The target was the Lipoyl-binding domain-containing protein from unclassified Spirochaetota.

Target sequence: MRLYGESHSWVKMDGKTAVIGISKYYAGMMGKIRYVEYPDVGGKAECGAKLCTIIAQIVPQAKILAPVSGKIVEVNRRLVTFPEILNEDPLGEGWLVKVVPPDYLPHRLRDELAVLMDENAYFAWLAHRDKPSAKGD

Starting binder, the first reference: MKRKKSDTDEEWEAKKKNYELALKDKKEYSREQLKKRGLEDKSDEFVKLLIEARNKAAEKGELTAKMLEKLMKMSEKELKEYIKQ

Modelled complex:
Amino acid sequence: MRLYGESHSWVKMDGKTAVIGISKYYAGMMGKIRYVEYPDVGGKAECGAKLCTIIAQIVPQAKILAPVSGKIVEVNRRLVTFPEILNEDPLGEGWLVKVVPPDYLPHRLRDELAVLMDENAYFAWLAHRDKPSAKGD
Amino acid sequence: MKRKKSDTDEEWEAKKKNYELALKDKKEYSREQLKKRGLEDKSDEFVKLLIEARNKAAEKGELTAKMLEKLMKMSEKELKEYIKQ
């Protein structure tokens, strides 16, 4: 089950590992994706901070925020050579980064996940954003 | 753009190629959208500012189709002001 943030990232837990990517909506909205600026493996992801940057046709420089905190254990190096995978399969082979949250702070992970949206909430949130709004919203 | 120590030669060459393709793609998209709206006479500087403004809008979570239309109708001065926010 994927949970979504307002930067259009998703997280899916696979055992102790948080797999992180971008939503299908956002991959489509960016146009052709050409380049991903990855963090260093062994570095630290911090919830709400920049995790990586995506360079694309329509959204020229998209900051992807980390949905959860933890140690960065892997980046998807296939996207260095084949960035189009991110457009074609953003929920599968187009994953971006894998993070392992700290074992000794299980409440932190739970709290970080609790503010994220499930798929239905994410689509509802997207639809609300695109309505004519009260000014400045 | 910098080469990471972890990059193989193949990966570095791919990064350089993809960076140049991204620049080309951004400009081509911008020119196509301007042409559709009868604005094909806009300068290269305007296109550069438009791309930067789209980056700013995306950073603020405001980049929708409606915002794209608004940005294309701004002056260079208005775009510069938007980028600075």

All structures and binding effects reported here were computed; none was measured.

## Design 1

Against the target, the Lys4Val/Ala22Glu/Ile51Phe form was predicted to perform far worse than the reference. In the starting design, loop residue Lys4 formed a salt bridge with target Asp40, Ala22 on helix 1 lay against target Arg34, and Ile51 on helix 2 rested on target Pro60. The model gave no reliable placement for the variant, so its new contacts could not be read. Valine carries no charge, so losing the Asp40 salt bridge probably contributed, but the three mutations were not separated. The starting design remained the reference.

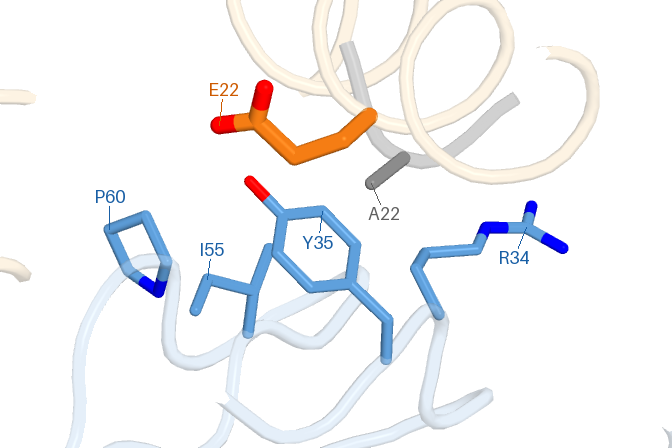
Ala22Glu, with the old side chain in gray, the new one in orange and target residues Arg34, Tyr35, Ile55 and Pro60 in blue. Here and below, any dashes link polar atoms that lie close in one sampled model; a bond that most other predictions lack is treated as absent in the text.

## Design 2

Binding to the target was examined for the Met1Leu/Leu21Asn/Asp25Tyr variant, and the predicted result was a large loss relative to the reference. Met1, at the start of the binder, had touched target Tyr35. On helix 1, Leu21 had lain against target Arg34, while Asp25 had paired with the same arginine and touched target Gln57. The variant had no dependable modelled position. Tyrosine cannot replace the negative charge of Asp25, a likely handicap beside Arg34, although the other two mutations may also have mattered. The reference was unchanged.

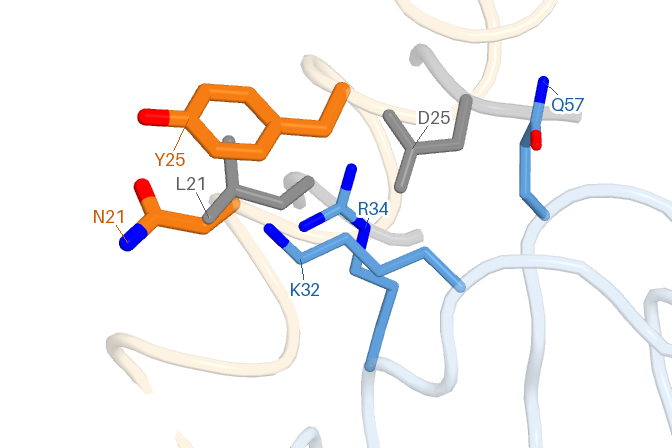
Leu21Asn and Asp25Tyr near target residues Lys32, Arg34 and Gln57.

## Design 3

What the Lys15Ser/Ile51Lys/Leu63Tyr variant was predicted to do to binding, relative to the reference, was reduce it greatly. Lys15 on helix 1 had lain along target Tyr35 and Val80, Ile51 on helix 2 against target Pro60, and Leu63, in a binder loop, against target Val59. Again the complex could not be placed with confidence. One plausible factor was Ile51Lys, which put a charge where a greasy side chain had met proline. The starting design was kept as the reference.

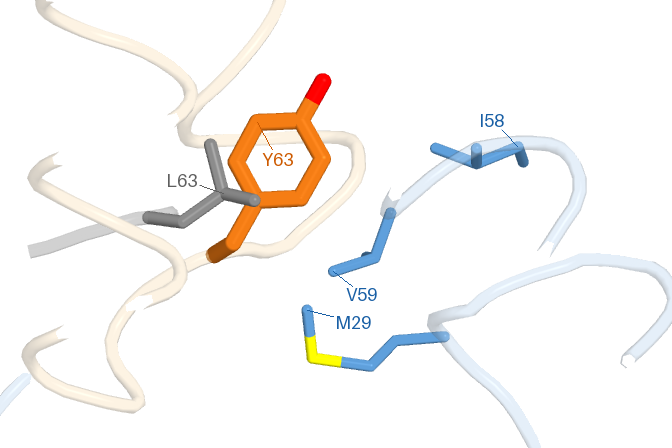
Leu63Tyr near target residues Met29, Ile58 and Val59.

## Design 4

Against the target, the Asn18Leu/Lys26Met/Tyr29Asn form was predicted to perform far worse than the reference. All three positions are on helix 1. Asn18 had touched target Arg34 and Pro83 and hydrogen-bonded to the backbone of Val80; Leu18 touched only Tyr35. Met26 kept the contact with target Pro60 and added Gln57, whereas Asn29 kept Gln57 but lost Ile58. The binder also shifted, and Asp7 and Glu11 both lost their salt bridges with target Arg77. Leucine's inability to hydrogen-bond through its side chain may have helped loosen this edge. The reference did not change.

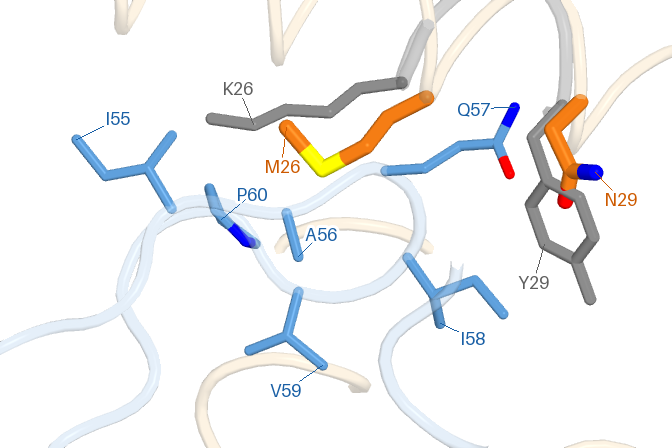
Lys26Met and Tyr29Asn near target residues Ile55, Ala56, Gln57, Ile58, Val59 and Pro60.

## Design 5

Binding to the target was examined for the Lys26Gln/Asn55Phe/Glu59Lys variant, and the predicted result was a gain over the reference. Lys26 on helix 1 had only lain against target Pro60. Gln26 touched Gln57 as well and hydrogen-bonded to the backbone of Ala56 and Pro60, a good match between a polar side chain and exposed backbone. On helix 2, Phe55 still covered target Pro60 and Gln61 but gave up a hydrogen bond to the Gln61 backbone. Residue 59, also on helix 2, made only marginal contact with target Lys63 before and after. Gln26 offers the clearest explanation, though the mutations were not tested apart. All three were carried forward in the new reference.

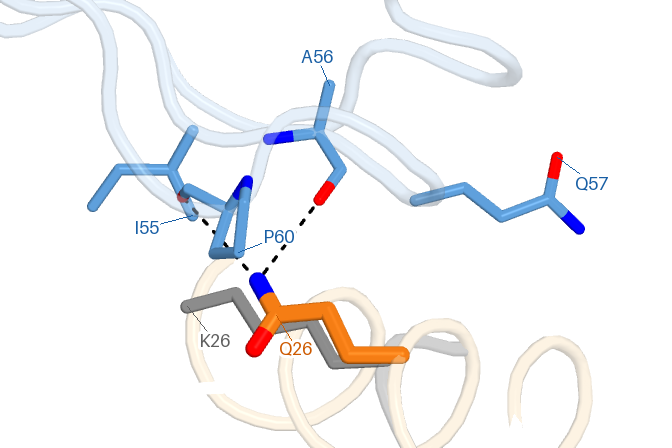
Lys26Gln near target residues Ile55, Ala56, Gln57 and Pro60.

## Design 6

What the Leu23Met/Phe46Tyr/Leu63Phe variant was predicted to do to binding, relative to the reference, was essentially nothing. Position 23 on helix 1 went from no lasting target contact to a glancing one with Ile55, and position 46 on helix 2 had none in either form. In the loop, Phe63 spread from target Val59 to Met29 and Ile58 as well. Elsewhere, Leu68 on helix 3 lost its contact with Ile58. The larger aromatic ring may simply have traded one greasy contact for another. The reference from Design 5 was retained.

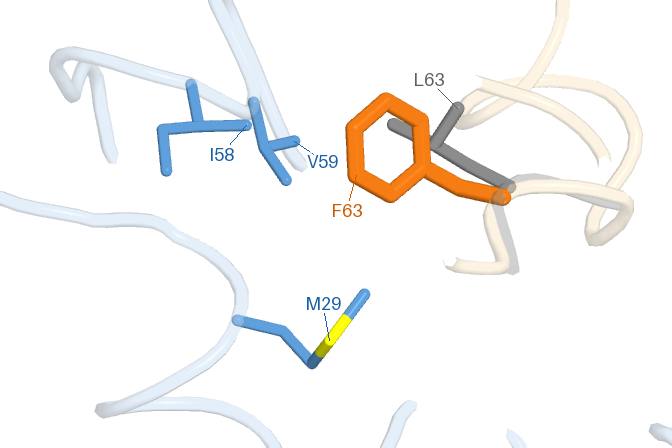
Leu63Phe near target residues Met29, Ile58 and Val59.

## Design 7

Against the target, the Met1Asn/Tyr19Pro/Thr64Arg form was predicted to perform far worse than the reference. Met1 had touched target Tyr35, Tyr19 on helix 1 had touched Ile55, and Thr64, in the loop before helix 3, had lain beside Arg129 and Asp130. No trustworthy arrangement of the variant was obtained. Proline generally disrupts helices, so Tyr19Pro may have disturbed helix 1, which carries much of the interface; the shares of the other mutations are unknown. The reference stayed in place.

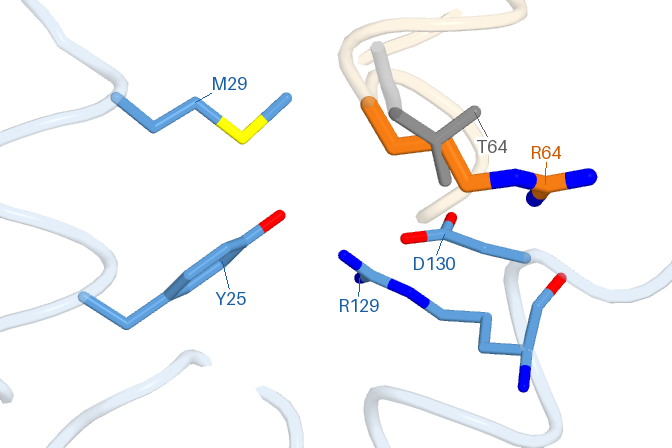
Thr64Arg, laid onto the earlier design's pose, near target residues Tyr25, Met29, Arg129 and Asp130.

## Design 8

Binding to the target was examined for the Asp7Arg/Glu11Gln/Leu21Phe variant, and the predicted result was a large loss relative to the reference. Asp7 in the N-terminal loop and Glu11 on helix 1 had both formed salt bridges with target Arg77, and Glu11 had also touched Val80. Leu21 had lain against target Arg34. The variant's position was too uncertain to show what replaced these contacts. Arg7 would bring positive charge toward a positive target residue while Gln11 removed a negative one, so repulsion is a reasonable inference. The reference was not replaced.

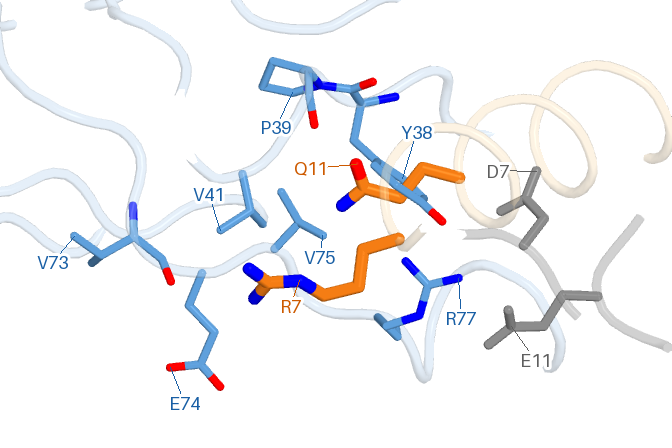
Asp7Arg and Glu11Gln, laid onto the earlier design's pose, near target residues Tyr38, Pro39, Val41, Val73, Glu74, Val75 and Arg77.

## Design 9

What the Asp41Asn/Phe55Gln/Thr64Asp variant was predicted to do to binding, relative to the reference, was essentially nothing. Residue 41, in a loop, had no lasting target contact in either form. Gln55 covered target Pro60 and Gln61 just as Phe55 had. Thr64 had touched Arg129 and Asp130; Asp64 instead sat near Asp130, a like charge. Arg54 gained a hydrogen bond to the Gln57 backbone but left Pro60, and Lys66 lost its bond to the Asp130 backbone. These small gains and losses may have cancelled out. The reference was unchanged.

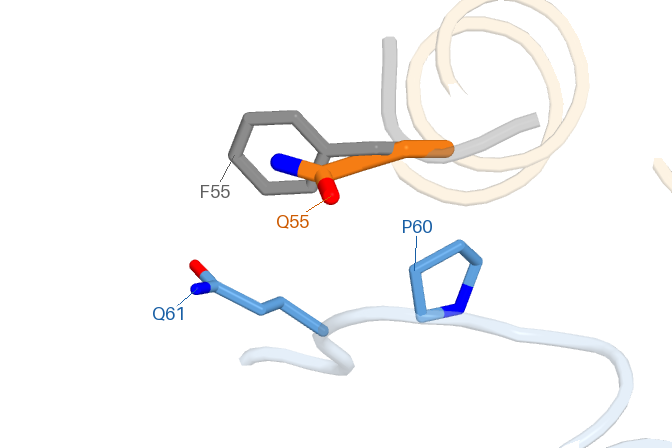
Phe55Gln near target residues Pro60 and Gln61.

## Design 10

Against the target, the Asn18Phe/Gln26Asp/Phe55Met form was predicted to perform far worse than the reference. Asn18 had touched target Arg34 and hydrogen-bonded to the Val80 backbone. Gln26 had bonded to the backbone of Ala56 and Pro60 while lying against Gln57 and Pro60, and Phe55 had covered Pro60 and Gln61. The variant's pose was unreliable. Phenylalanine at 18 could not have kept the side-chain hydrogen bond, a probable cost, but the effects of the three mutations cannot be divided. The reference was retained.

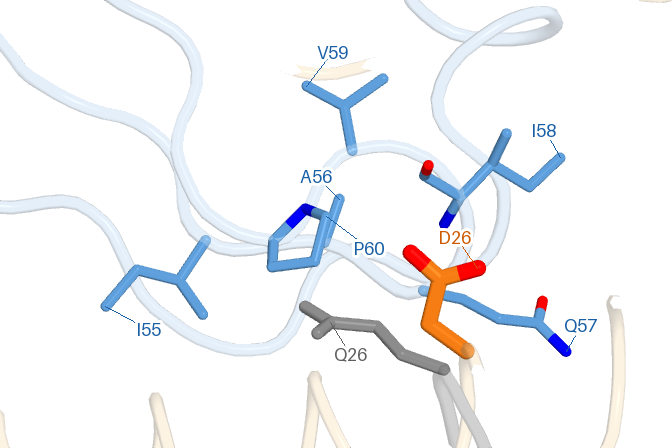
Gln26Asp near target residues Ile55, Ala56, Gln57, Ile58, Val59 and Pro60.

## Design 11

Binding to the target was examined for the Ala22Leu/Asp25Ser/Phe55Ile variant, and the predicted result was a loss relative to the reference. Leu22 reached beyond target Arg34 to Ile55 and Ala56. Ser25 still touched Gln57 but lost the salt bridge to Arg34, and Ile55 of the binder kept Pro60 but not Gln61. Asn18 exchanged its bond to the Val80 backbone for one to the Thr81 backbone. The added greasy contact at 22 evidently did not make up for the other changes, of which the lost charge pair was probably one of the more costly. The reference stood.

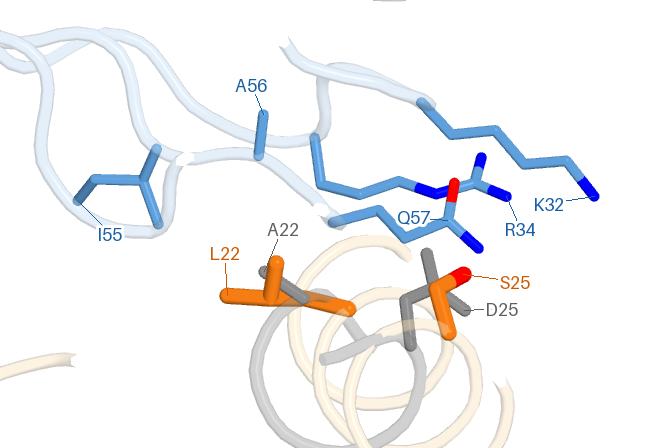
Ala22Leu and Asp25Ser near target residues Lys32, Arg34, Ile55, Ala56 and Gln57.

## Design 12

What the Gln26Ser/Tyr29His/Leu68Trp variant was predicted to do to binding, relative to the reference, was reduce it greatly. Ser26 lost every lasting contact that Gln26 had made with target Ala56, Gln57 and Pro60. His29 only grazed Gln57, where Tyr29 had lain against both Gln57 and Ile58, and Trp68 on helix 3 lost Ile58. The whole binder shifted. Serine was probably too short to span the gap at 26, but the three losses came together. The reference did not change.

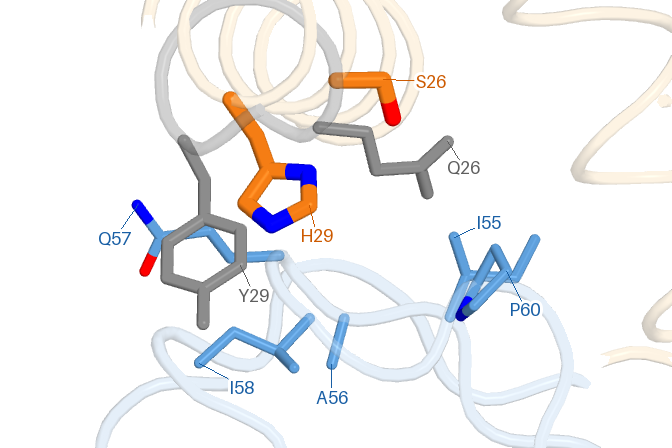
Gln26Ser and Tyr29His near target residues Ile55, Ala56, Gln57, Ile58 and Pro60.

## Design 13

Against the target, the Tyr19Thr/Phe55Gln/Lys66Arg form was predicted to perform on a par with the reference. Thr19 made only slight contact with target Ile55, which Tyr19 had covered. Gln55 kept Pro60 and Gln61 and added a hydrogen bond to the Gln61 backbone. On helix 3, Arg66 bonded to the Lys131 backbone, touched Lys131 and Pro132, and bonded to Asp130 through its own backbone. At the other end, Asp7 lost its salt bridge with Arg77, and Glu11 and Lys15 left Val80. Gains at one edge may have offset losses at the other. The reference was kept.

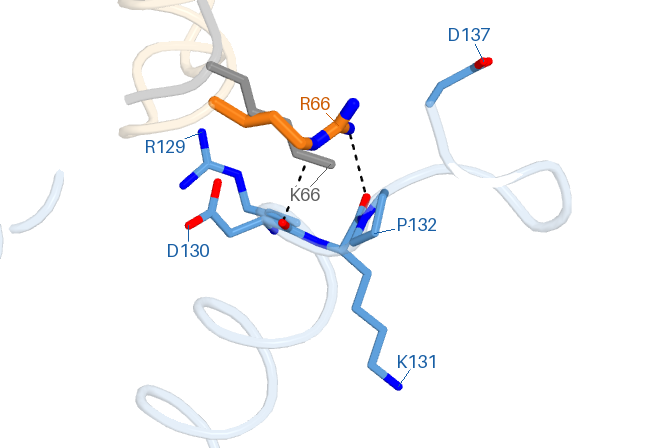
Lys66Arg near target residues Arg129, Asp130, Lys131, Pro132 and Asp137.

## Design 14

Binding to the target was examined for the Lys15Ile/Asp25Asn/Tyr29Phe variant, and the predicted result was a large loss relative to the reference. Ile15 still lay against target Tyr35 and Val80. Asn25 kept Gln57 but held Arg34 by a hydrogen bond rather than a salt bridge, and Phe29 kept Ile58 but lost Gln57. Losing the negative charge at 25 probably weakened the hold on Arg34. Even so, most contacts survived, and those changes do not fully explain so large a drop. The reference was unchanged.

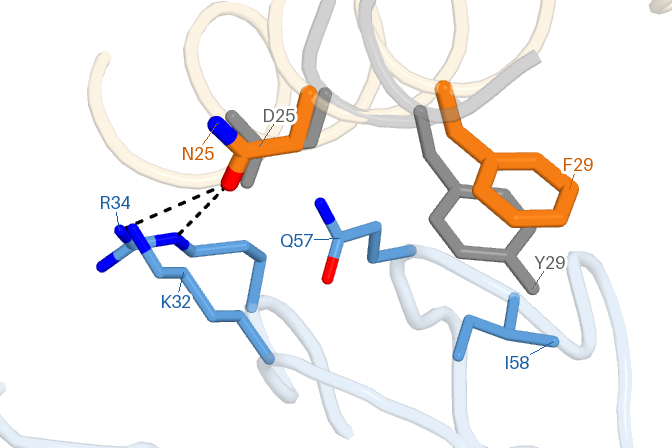
Asp25Asn and Tyr29Phe near target residues Lys32, Arg34, Gln57 and Ile58.

## Design 15

What the Asp25Glu/Gln26Arg/Leu68Met variant was predicted to do to binding, relative to the reference, was reduce it. Glu25 paired with target Lys32 as well as Arg34 and still touched Gln57. Arg26 retained the bonds to the Ala56 and Pro60 backbone, and Met68 still met Ile58. Away from the mutations, Asn18 and Lys66 lost their hydrogen bonds to the backbone of Val80 and Asp130. Those losses may have contributed, but the contacts at the changed positions do not account for the result. The reference stayed the same.

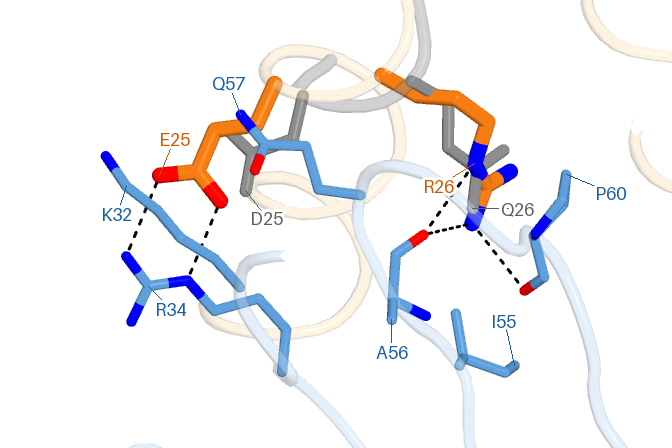
Asp25Glu and Gln26Arg near target residues Lys32, Arg34, Ile55, Ala56, Gln57 and Pro60.

## Design 16

Against the target, the Asp7Ser/Phe55Gln/Thr64Trp form was predicted to perform worse than the reference. Ser7 only brushed target Arg77, with which Asp7 had formed a salt bridge. Gln55 again covered Pro60 and Gln61. Trp64 kept Arg129 but lost Asp130, and nearby Lys66 exchanged its bond to the Asp130 backbone for contact with Pro132. The loss of negative charge opposite Arg77 is a likely part of the cause, though Trp64 was not tested separately. The reference was retained.

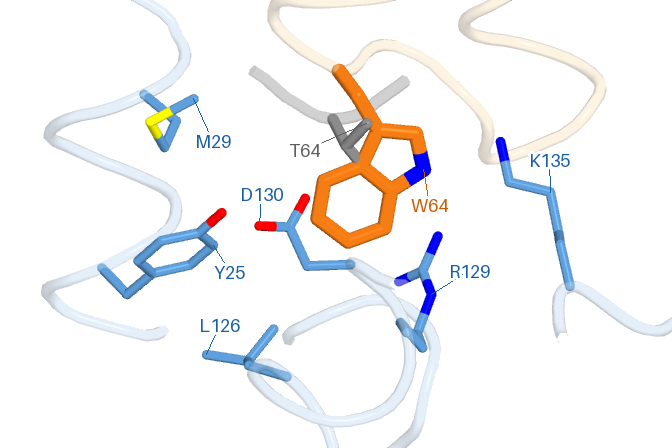
Thr64Trp near target residues Tyr25, Met29, Leu126, Arg129, Asp130 and Lys135.

## Design 17

Binding to the target was examined for the Leu21Met/Gln26Leu/Leu68Ile variant, and the predicted result was a large loss relative to the reference. Met21 still lay against target Arg34. Leu26 kept only Pro60, losing Gln57 and both backbone hydrogen bonds, while Ile68 lost its lasting contact with Ile58. Leucine has no polar group with which to satisfy the backbone at Ala56 and Pro60, a probable weakness, though Leu68Ile may have added to it. The reference did not change.

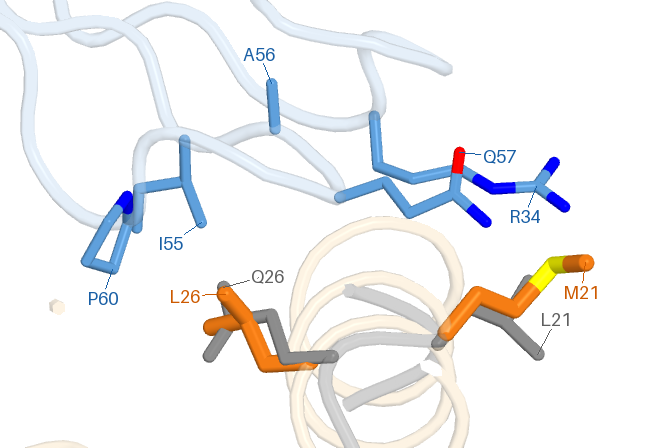
Leu21Met and Gln26Leu near target residues Arg34, Ile55, Ala56, Gln57 and Pro60.

## Design 18

What the Ser6Ile/Phe55Gln/Thr64Asp variant was predicted to do to binding, relative to the reference, was improve it. Residue 6, in the N-terminal loop, made only slight contact with target Arg77 in either form. Gln55 kept Pro60 and Gln61 and added a hydrogen bond to the Gln61 backbone, a polar match that may have helped. Asp64 lay near like-charged Asp130, and Lys66 lost its bond to that residue's backbone. Arg54 gained the Gln57 backbone but left Pro60. Design 9 had shared the mutations at 55 and 64 without a gain, so the contacts do not settle the cause. All three mutations were carried forward.

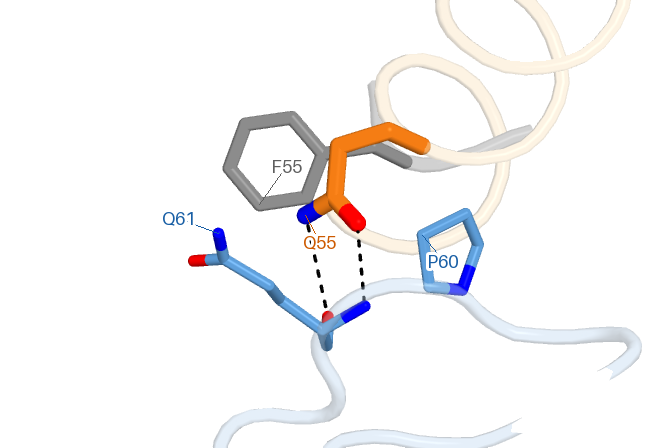
Phe55Gln near target residues Pro60 and Gln61.

## Best design

Design 18 was the best overall and was predicted to bind far better than the starting design. It differed from the start by Ser6Ile/Lys26Gln/Asn55Gln/Glu59Lys/Thr64Asp.

Best binder sequence: MKRKKIDTDEEWEAKKKNYELALKDQKEYSREQLKKRGLEDKSDEFVKLLIEARQKAAKKGELDAKMLEKLMKMSEKELKEYIKQ

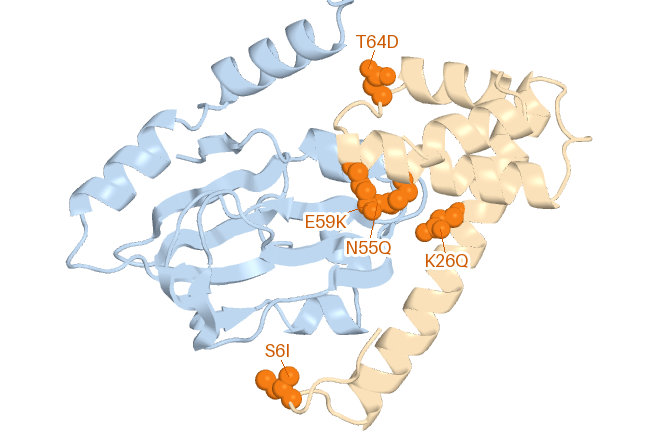
The whole complex, with the target in pale blue, the binder in pale orange and the side chains that differ from the start as orange spheres.

## What this target favors in a binder

The predictions favor negative side chains facing the target's arginines: Asp7 and Glu11 toward Arg77, and Asp25 toward Arg34. Every replacement tried at these positions came in a weaker design, including Asp25Glu, which kept its charge, so charge alone may not suffice at 25.

Along target residues 56 to 61, they favor side chains that combine reach with hydrogen bonding. Gln26 suited the Ala56 and Pro60 backbone; designs with Asp, Ser, Leu or Arg there all fared worse. Gln55 suited Pro60 and Gln61, but its results ranged from worse to better depending on its companions. Tyr29, against Gln57 and Ile58, is best kept, since Asn, His and Phe all appeared in much weaker designs.

Asn18 appears valuable for its backbone bonding, and Leu21 and Leu68 for compact greasy contact. Ile51 also looks worth keeping against Pro60. Positions 19, 63 and 66 tolerated some changes, although Tyr19Pro and Leu63Tyr occurred in much weaker designs. At 64, Asp was acceptable, while Arg and Trp accompanied losses.

The predictions advise against removing or reversing charge opposite Arg34 and Arg77, and against short or purely greasy side chains at 26. Because mutations were always tested in threes, each of these lessons remains provisional.